Researcher: The target is an acetyltransferase (GNAT) family protein.

Target sequence: MTVEIKQATAPEDLRDAYGLVHALAEHEGSLEYLKITEEAFVKKAMGDSPEIFAFTAKLDGDIVGVATGFRRLHIWNGTHLVELDDLYVVEAARGFGIGTKLLYAVGALGKAENVPVRWMVNEDNEGAIRLYEHIGAKVWIKGVCWWTPENIPG

Starting binder: GKFPLDKEALVKFFERVAESRKEGIPSVAVELDLDPKNEEEIEEIKEQVVELYLEYRGLTPEDPEYEFVKEAFSLNVLVYKNKEGRLIVEYVEI

A model of the two together, with the target as the first chain:
Amino acid sequence: MTVEIKQATAPEDLRDAYGLVHALAEHEGSLEYLKITEEAFVKKAMGDSPEIFAFTAKLDGDIVGVATGFRRLHIWNGTHLVELDDLYVVEAARGFGIGTKLLYAVGALGKAENVPVRWMVNEDNEGAIRLYEHIGAKVWIKGVCWWTPENIPG
Amino acid sequence: GKFPLDKEALVKFFERVAESRKEGIPSVAVELDLDPKNEEEIEEIKEQVVELYLEYRGLTPEDPEYEFVKEAFSLNVLVYKNKEGRLIVEYVEI
């Protein structure tokens, strides 16, 4: 068995990555919230200064996992940080350490750029929190606020 | 190895790991009656658990899958003391 992790930069590989993002949204029953099109996703991930990044995982040549993210400004640090957005491995490919390898690939961006890597975890996912702490991440519990335009006064 | 592992409990745990992968359950755990004194001893227990898992899978270093299976299991398994001080072996999928 061979696991290949790489950053997707060619349009074909980026379409494969989008396919897994779409599969994640279906799996979670969240497809109605997936607004970005494949074309827009590919365009945003291409070029010398892409707005987003995507890593793919292949198990024996089959695409089985994806990690997406972006670089965001951290005002207090005065630099960017690397944000991990989605991390997904298809059910058939679980148990091979692929999720952890994808996380380490995103971590390598932060290491190379000398900036933190940030992601979110549900507070009730205690096992994942233990794994993240084991690999040296610090976990804070915070709420996320979401205020849509139709509910904002004025 | 240095620590007397409860092989019967760990084999049942390995069977539950295999079942959890099929059912999509995010983690499974087992308690061992061991009292490691420090992180080095915890790492030794983890290494022994991984070796027992390879034995359970019927794998030896001559098998082409050996290093892959060893690494995959090692990345997903945690060994730690919980809040009550009990030693836990937990398989975590992310």

Modeller: Every structure and binding outcome here is computed rather than measured.

Researcher: What does glutamine in place of the binder's Glu93 do?

Modeller: Predicted affinity is about the same, so the starting design stays. This loop glutamate rests against target Arg94 and hydrogen-bonds to the Gly95 backbone. Glutamine only grazes both, apparently at little cost.

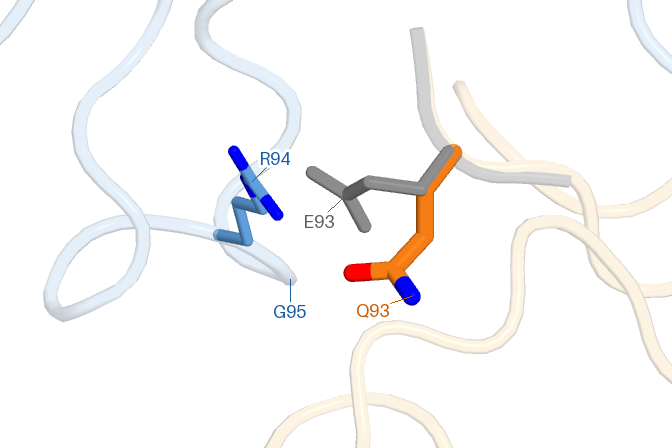
Glutamine (orange) in place of Glu93 (gray), with target Arg94 and Gly95 (blue). Here and below, any dashes link polar atoms that lie close in one sampled model; only those that persist from model to model count as bonds in the text.

Researcher: And glycine in place of Ala72, in the binder's third helix?

Modeller: It is predicted to bind more tightly and becomes the best design so far. Alanine presses against target Phe96, while glycine just brushes Phe96 and Gly97. Removing the methyl may let the helix settle: binder Glu71 gains packing against target Lys101, and binder Arg21 a hydrogen bond to target Ala92's backbone.

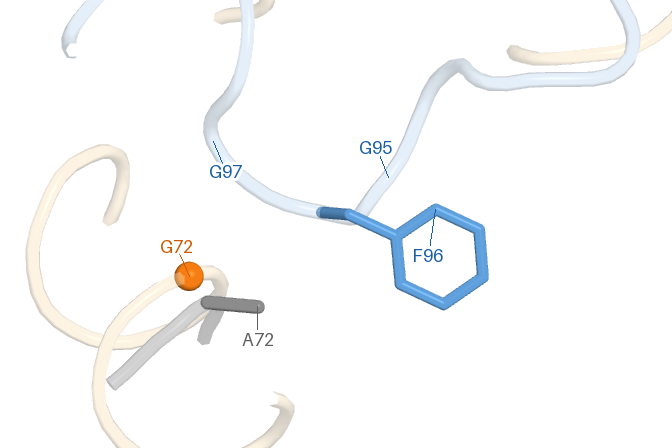
Glycine in place of Ala72, with target Gly95, Phe96 and Gly97.

Researcher: What about threonine in place of Asn76, with glutamine in place of Glu93?

Modeller: Predicted affinity decreases. The third helix loses Asn76's hydrogen bond to target Thr100, and glutamine again loosens contact with target Arg94 and Gly95. Glutamine alone is neutral in the starting design, which suggests threonine is responsible without proving it.

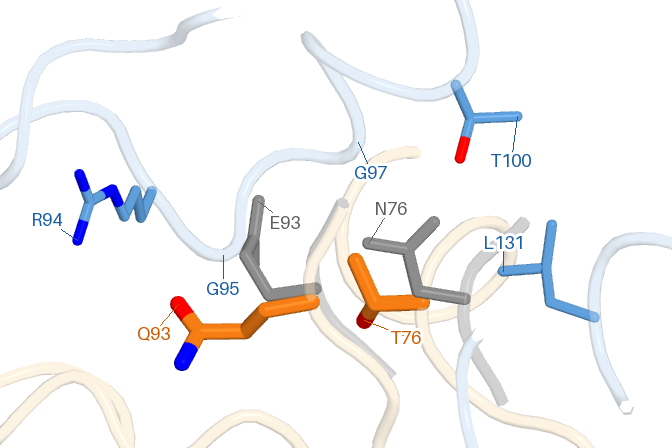
Threonine in place of Asn76 and glutamine in place of Glu93, with target Arg94, Gly95 and Thr100.

Researcher: Histidine in place of Gly72?

Modeller: That design is predicted to bind far more weakly. Where glycine hardly touches, histidine contacts target Phe96 and Gly97 and hydrogen-bonds to that loop's backbone. But binder Glu71 and Leu75 lose packing against target Lys101, so the ring may displace the helix.

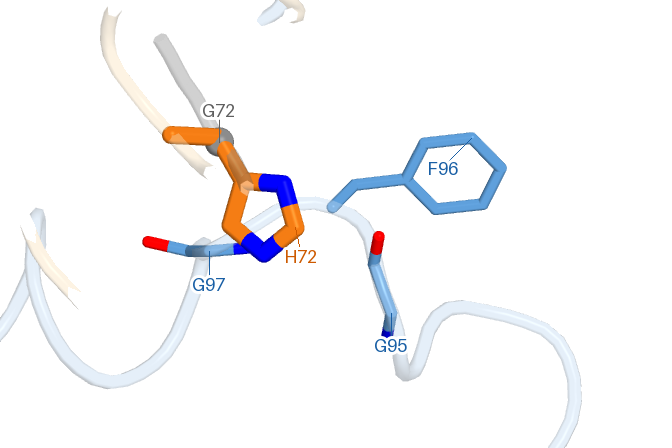
Histidine in place of Gly72, with target Gly95, Phe96 and Gly97.

Researcher: How about isoleucine in place of Arg21, plus glutamate in place of Leu75?

Modeller: Predicted affinity holds level, and neither is kept. In the first helix, isoleucine retains arginine's packing against target Arg94 and Gly95 but not its hydrogen bonds. In the third, glutamate gives up leucine's contact with target Tyr104 and forms a salt bridge with Lys101. Gains and losses may cancel.

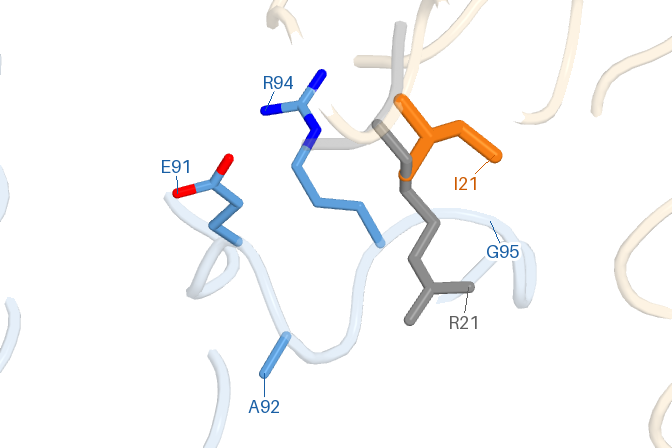
Isoleucine in place of Arg21, with target Ala92, Arg94 and Gly95.

Researcher: Serine in place of Pro26, together with asparagine in place of Ile94?

Modeller: There is little predicted change, so neither carries forward. Binder loop position 26 skims target Asn125 either way. The binder's terminal isoleucine lies against a largely hydrophobic target patch including Leu87, Leu103 and Tyr132. Asparagine touches only Leu131 and Tyr132 there, but its hydrogen bond to Tyr132 may compensate.

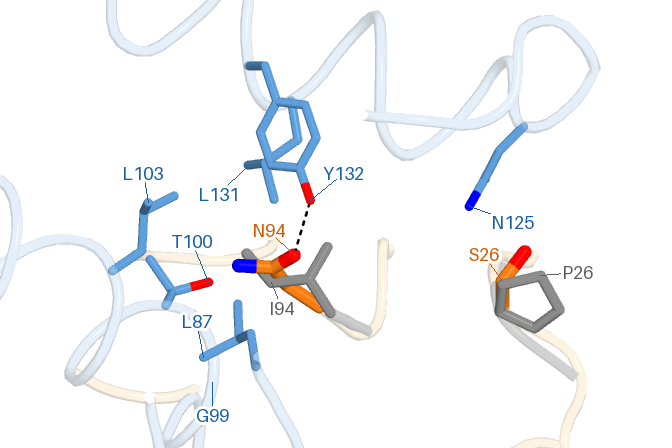
Serine in place of Pro26 and asparagine in place of Ile94, with target Asn125, Leu131 and Tyr132.

Researcher: What happens with histidine in place of Leu75?

Modeller: Predicted affinity decreases. Both residues reach target Thr100 and Tyr104, but histidine loses Lys101. Leucine packs against that lysine and glutamate pairs with its charge, so engaging it may matter.

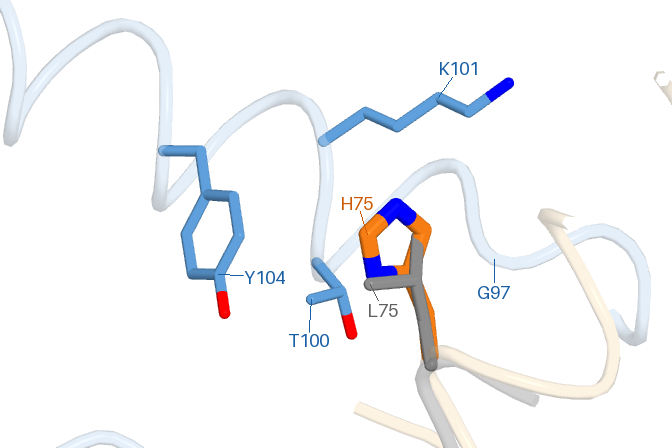
Histidine in place of Leu75, with target Thr100, Lys101 and Tyr104.

Researcher: Lysine in place of Glu93?

Modeller: This design is predicted to bind more weakly. Lysine still lies against target Arg94 but loses the hydrogen bond to Gly95. Glutamine loses that bond harmlessly, so repulsion between the positive charges is a likelier cause. Binder Asn76 also loses its bond to target Thr100.

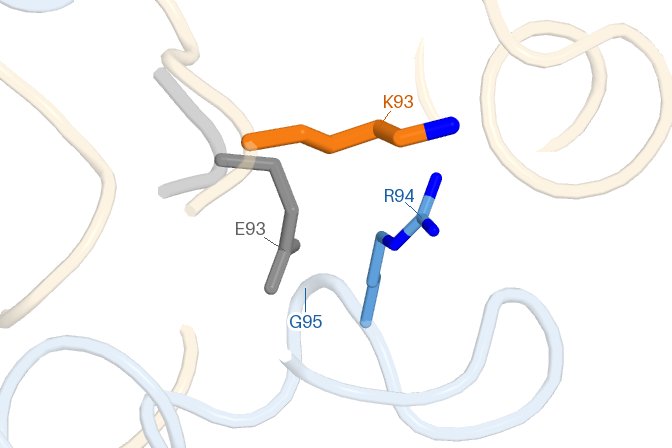
Lysine in place of Glu93, with target Arg94 and Gly95.

Researcher: And asparagine in place of Gly72?

Modeller: Predicted affinity decreases. Asparagine adds packing and a backbone hydrogen bond at target Phe96, but binder Arg21 loses its hydrogen bonds and Glu71 its packing against target Lys101. As with alanine and histidine, a side chain here seems to obstruct contacts elsewhere.

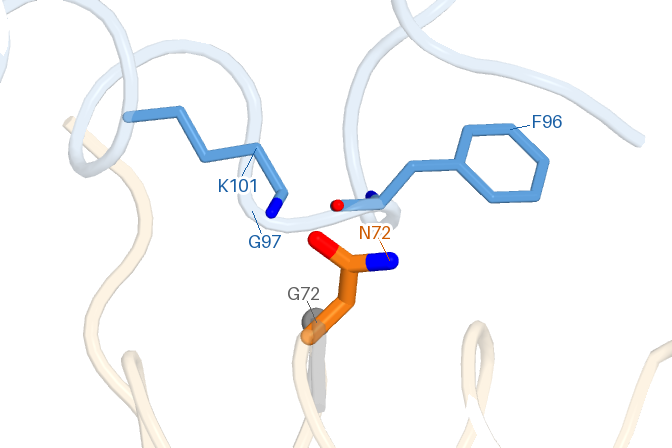
Asparagine in place of Gly72, with target Phe96, Gly97 and Lys101.

Researcher: Aspartate in place of Glu90, on the binder's third strand?

Modeller: It is predicted to bind about as tightly, and glutamate stays. Both form a salt bridge with target Arg130, suggesting that charge matters more than length.

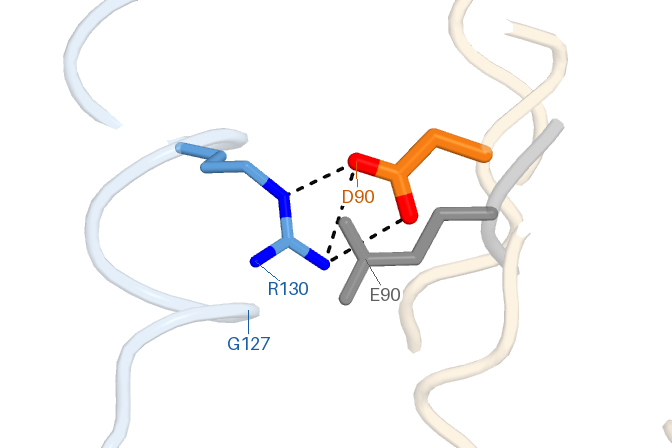
Aspartate in place of Glu90, with target Gly127 and Arg130.

Researcher: What about tryptophan in place of Asn76?

Modeller: Predicted affinity decreases sharply. Tryptophan spreads over target Gly95, Phe96 and Gly97 and bonds to the Gly95 backbone. Like threonine, though, it loses the hydrogen bond to target Thr100, and its bulk may add to the penalty.

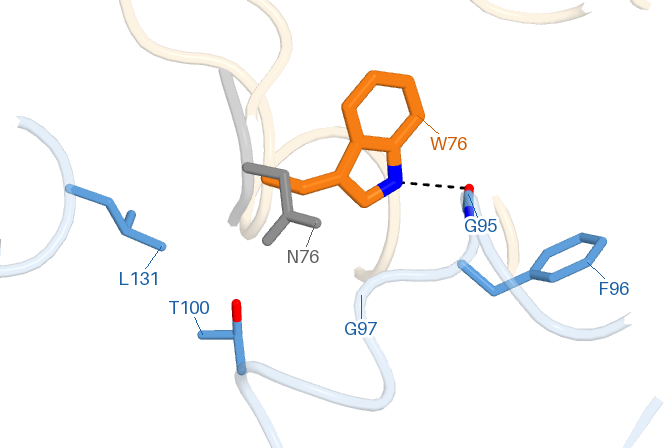
Tryptophan in place of Asn76, with target Gly95, Phe96, Gly97 and Thr100.

Researcher: Histidine in place of Ile94?

Modeller: The design is predicted to bind more weakly. Histidine hydrogen-bonds to target Thr100 and Tyr132 but loses isoleucine's contacts with Leu87, Gly99 and Ala128. Since asparagine is tolerated in its paired design, the ring's shape may be more of a problem than its polarity.

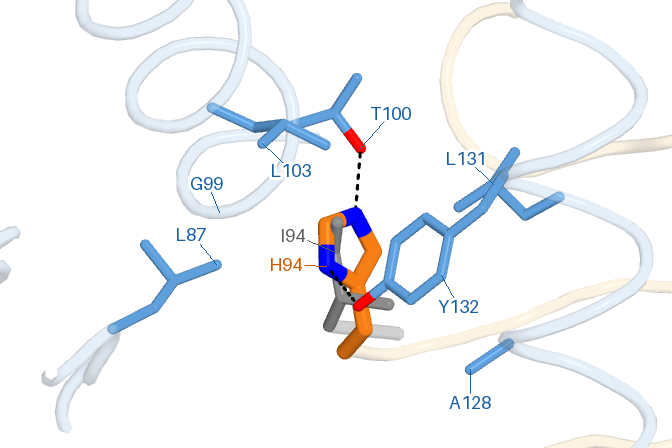
Histidine in place of Ile94, with target Leu87, Thr100, Leu103 and Tyr132.

Researcher: And histidine in place of Val92, on the third strand?

Modeller: Here too, predicted affinity decreases. Valine sits against target Gly127 and Leu131, whereas histidine exchanges Leu131 for Ala128. Binder Leu78 also loses target Leu131, so the larger ring may disturb packing along this target helix.

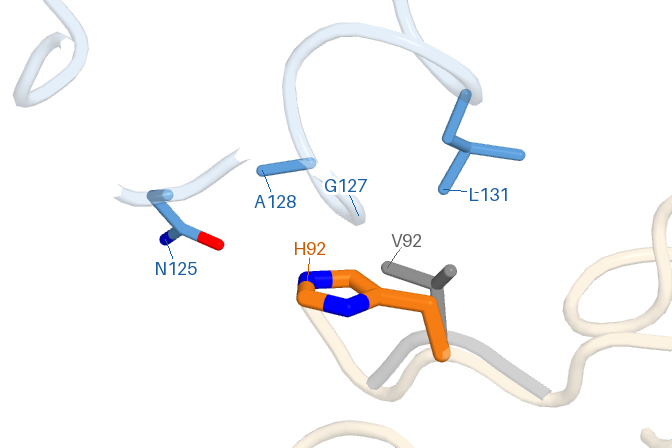
Histidine in place of Val92, with target Gly127, Ala128 and Leu131.

Researcher: Serine in place of Val92?

Modeller: Predicted affinity is essentially unchanged, and valine stays. Serine also loses target Leu131, but it is small and hydrogen-bonds to the Gly127 backbone, which may offset the loss.

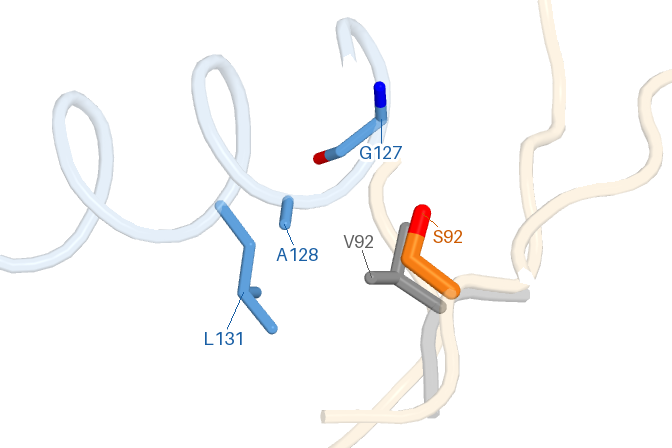
Serine in place of Val92, with target Gly127, Ala128 and Leu131.

Researcher: What does tryptophan in place of Arg21 do?

Modeller: Predicted affinity increases, making this the best design so far. Tryptophan gives up arginine's hydrogen bonds to the target backbone at Ala92 and Arg94 while still covering Arg94 and Gly95. A broad, uncharged ring may suit that loop, though the contacts alone don't explain the gain.

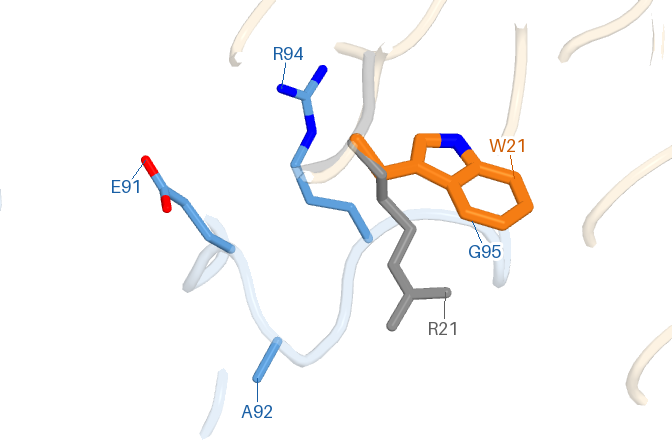
Tryptophan in place of Arg21, with target Ala92, Arg94 and Gly95.

Researcher: Leucine in place of Phe68, with tryptophan in place of Tyr80?

Modeller: This design is predicted to bind more tightly, and both substitutions carry forward. In the third helix, leucine keeps target Met1, Val3 and Phe96 but loses Leu59, while binder Glu65 and Val69 gain contact with target Met1 and Phe96, respectively. On the second strand, tryptophan lies against target Arg130 without tyrosine's hydrogen bond. The helix may fit more snugly, but neither substitution can be credited alone.

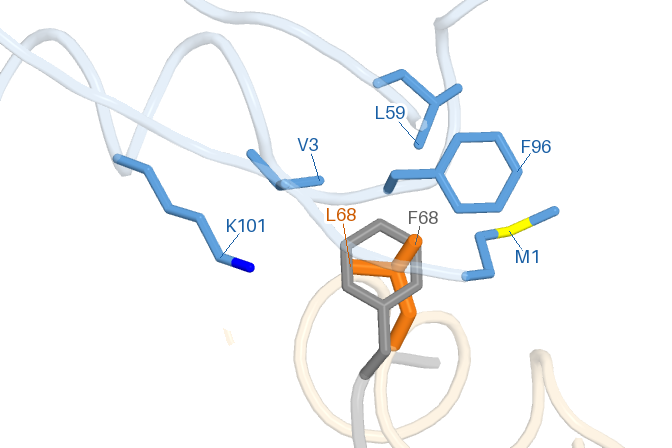
Leucine in place of Phe68, with target Met1, Val3, Leu59 and Phe96.

Researcher: Glutamate in place of Trp21?

Modeller: Predicted affinity decreases. Glutamate keeps the packing and backbone hydrogen bond with target Arg94 but loses Gly95. Arginine, isoleucine and tryptophan all reach that glycine, so covering it may matter more than offering an opposite charge.

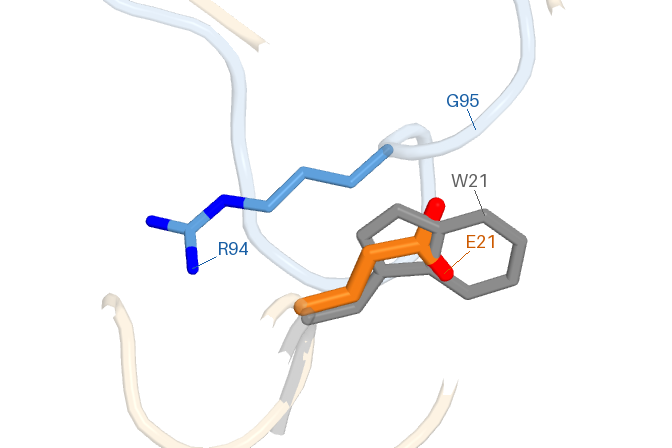
Glutamate in place of Trp21, with target Arg94 and Gly95.

Researcher: Which design is best overall?

Modeller: The one carrying Trp21, Leu68, Gly72 and Trp80. It is predicted to bind far more tightly than the start, and its interface is modelled with confidence.

Its sequence: GKFPLDKEALVKFFERVAESWKEGIPSVAVELDLDPKNEEEIEEIKEQVVELYLEYRGLTPEDPEYELVKEGFSLNVLVWKNKEGRLIVEYVEI

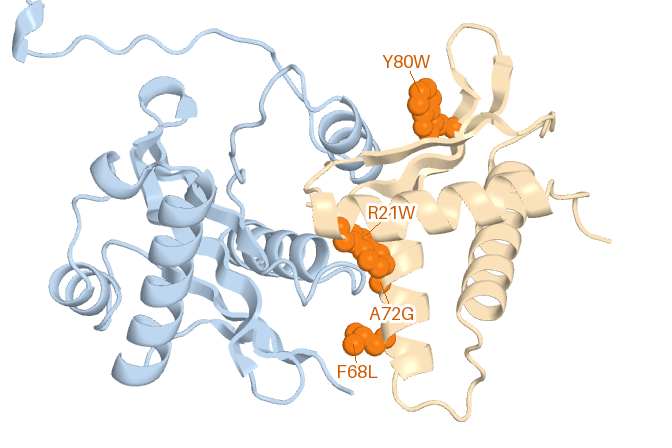
The final complex, with the target pale blue, the binder pale orange and side chains that differ from the start as orange spheres.

Researcher: What does this target want from a binder?

Modeller: Along the target's loop from Arg94 to Gly97, the predictions favor a broad aromatic ring at binder position 21, glycine at 72, and glutamate or glutamine at 93. Against target Thr100 and Lys101, they favor a hydrogen bond from binder Asn76 and a residue at 75 that engages the lysine, beside Glu71's salt bridge.

Target Arg130 takes an acid at binder position 90 and an aromatic at 80, where tryptophan is favored jointly with leucine at 68. Binder Leu78, Val92 and Ile94 cover the hydrophobic surface around target Leu131, although small hydrogen-bonding residues appear tolerable at 92 and 94.

On the binder, the predictions argue against a side chain at 72, bulk at 76, lysine at 93, glutamate at 21, and histidine at 75, 92 or 94. A substitution that adds contacts of its own can still lower predicted affinity when others are lost around it.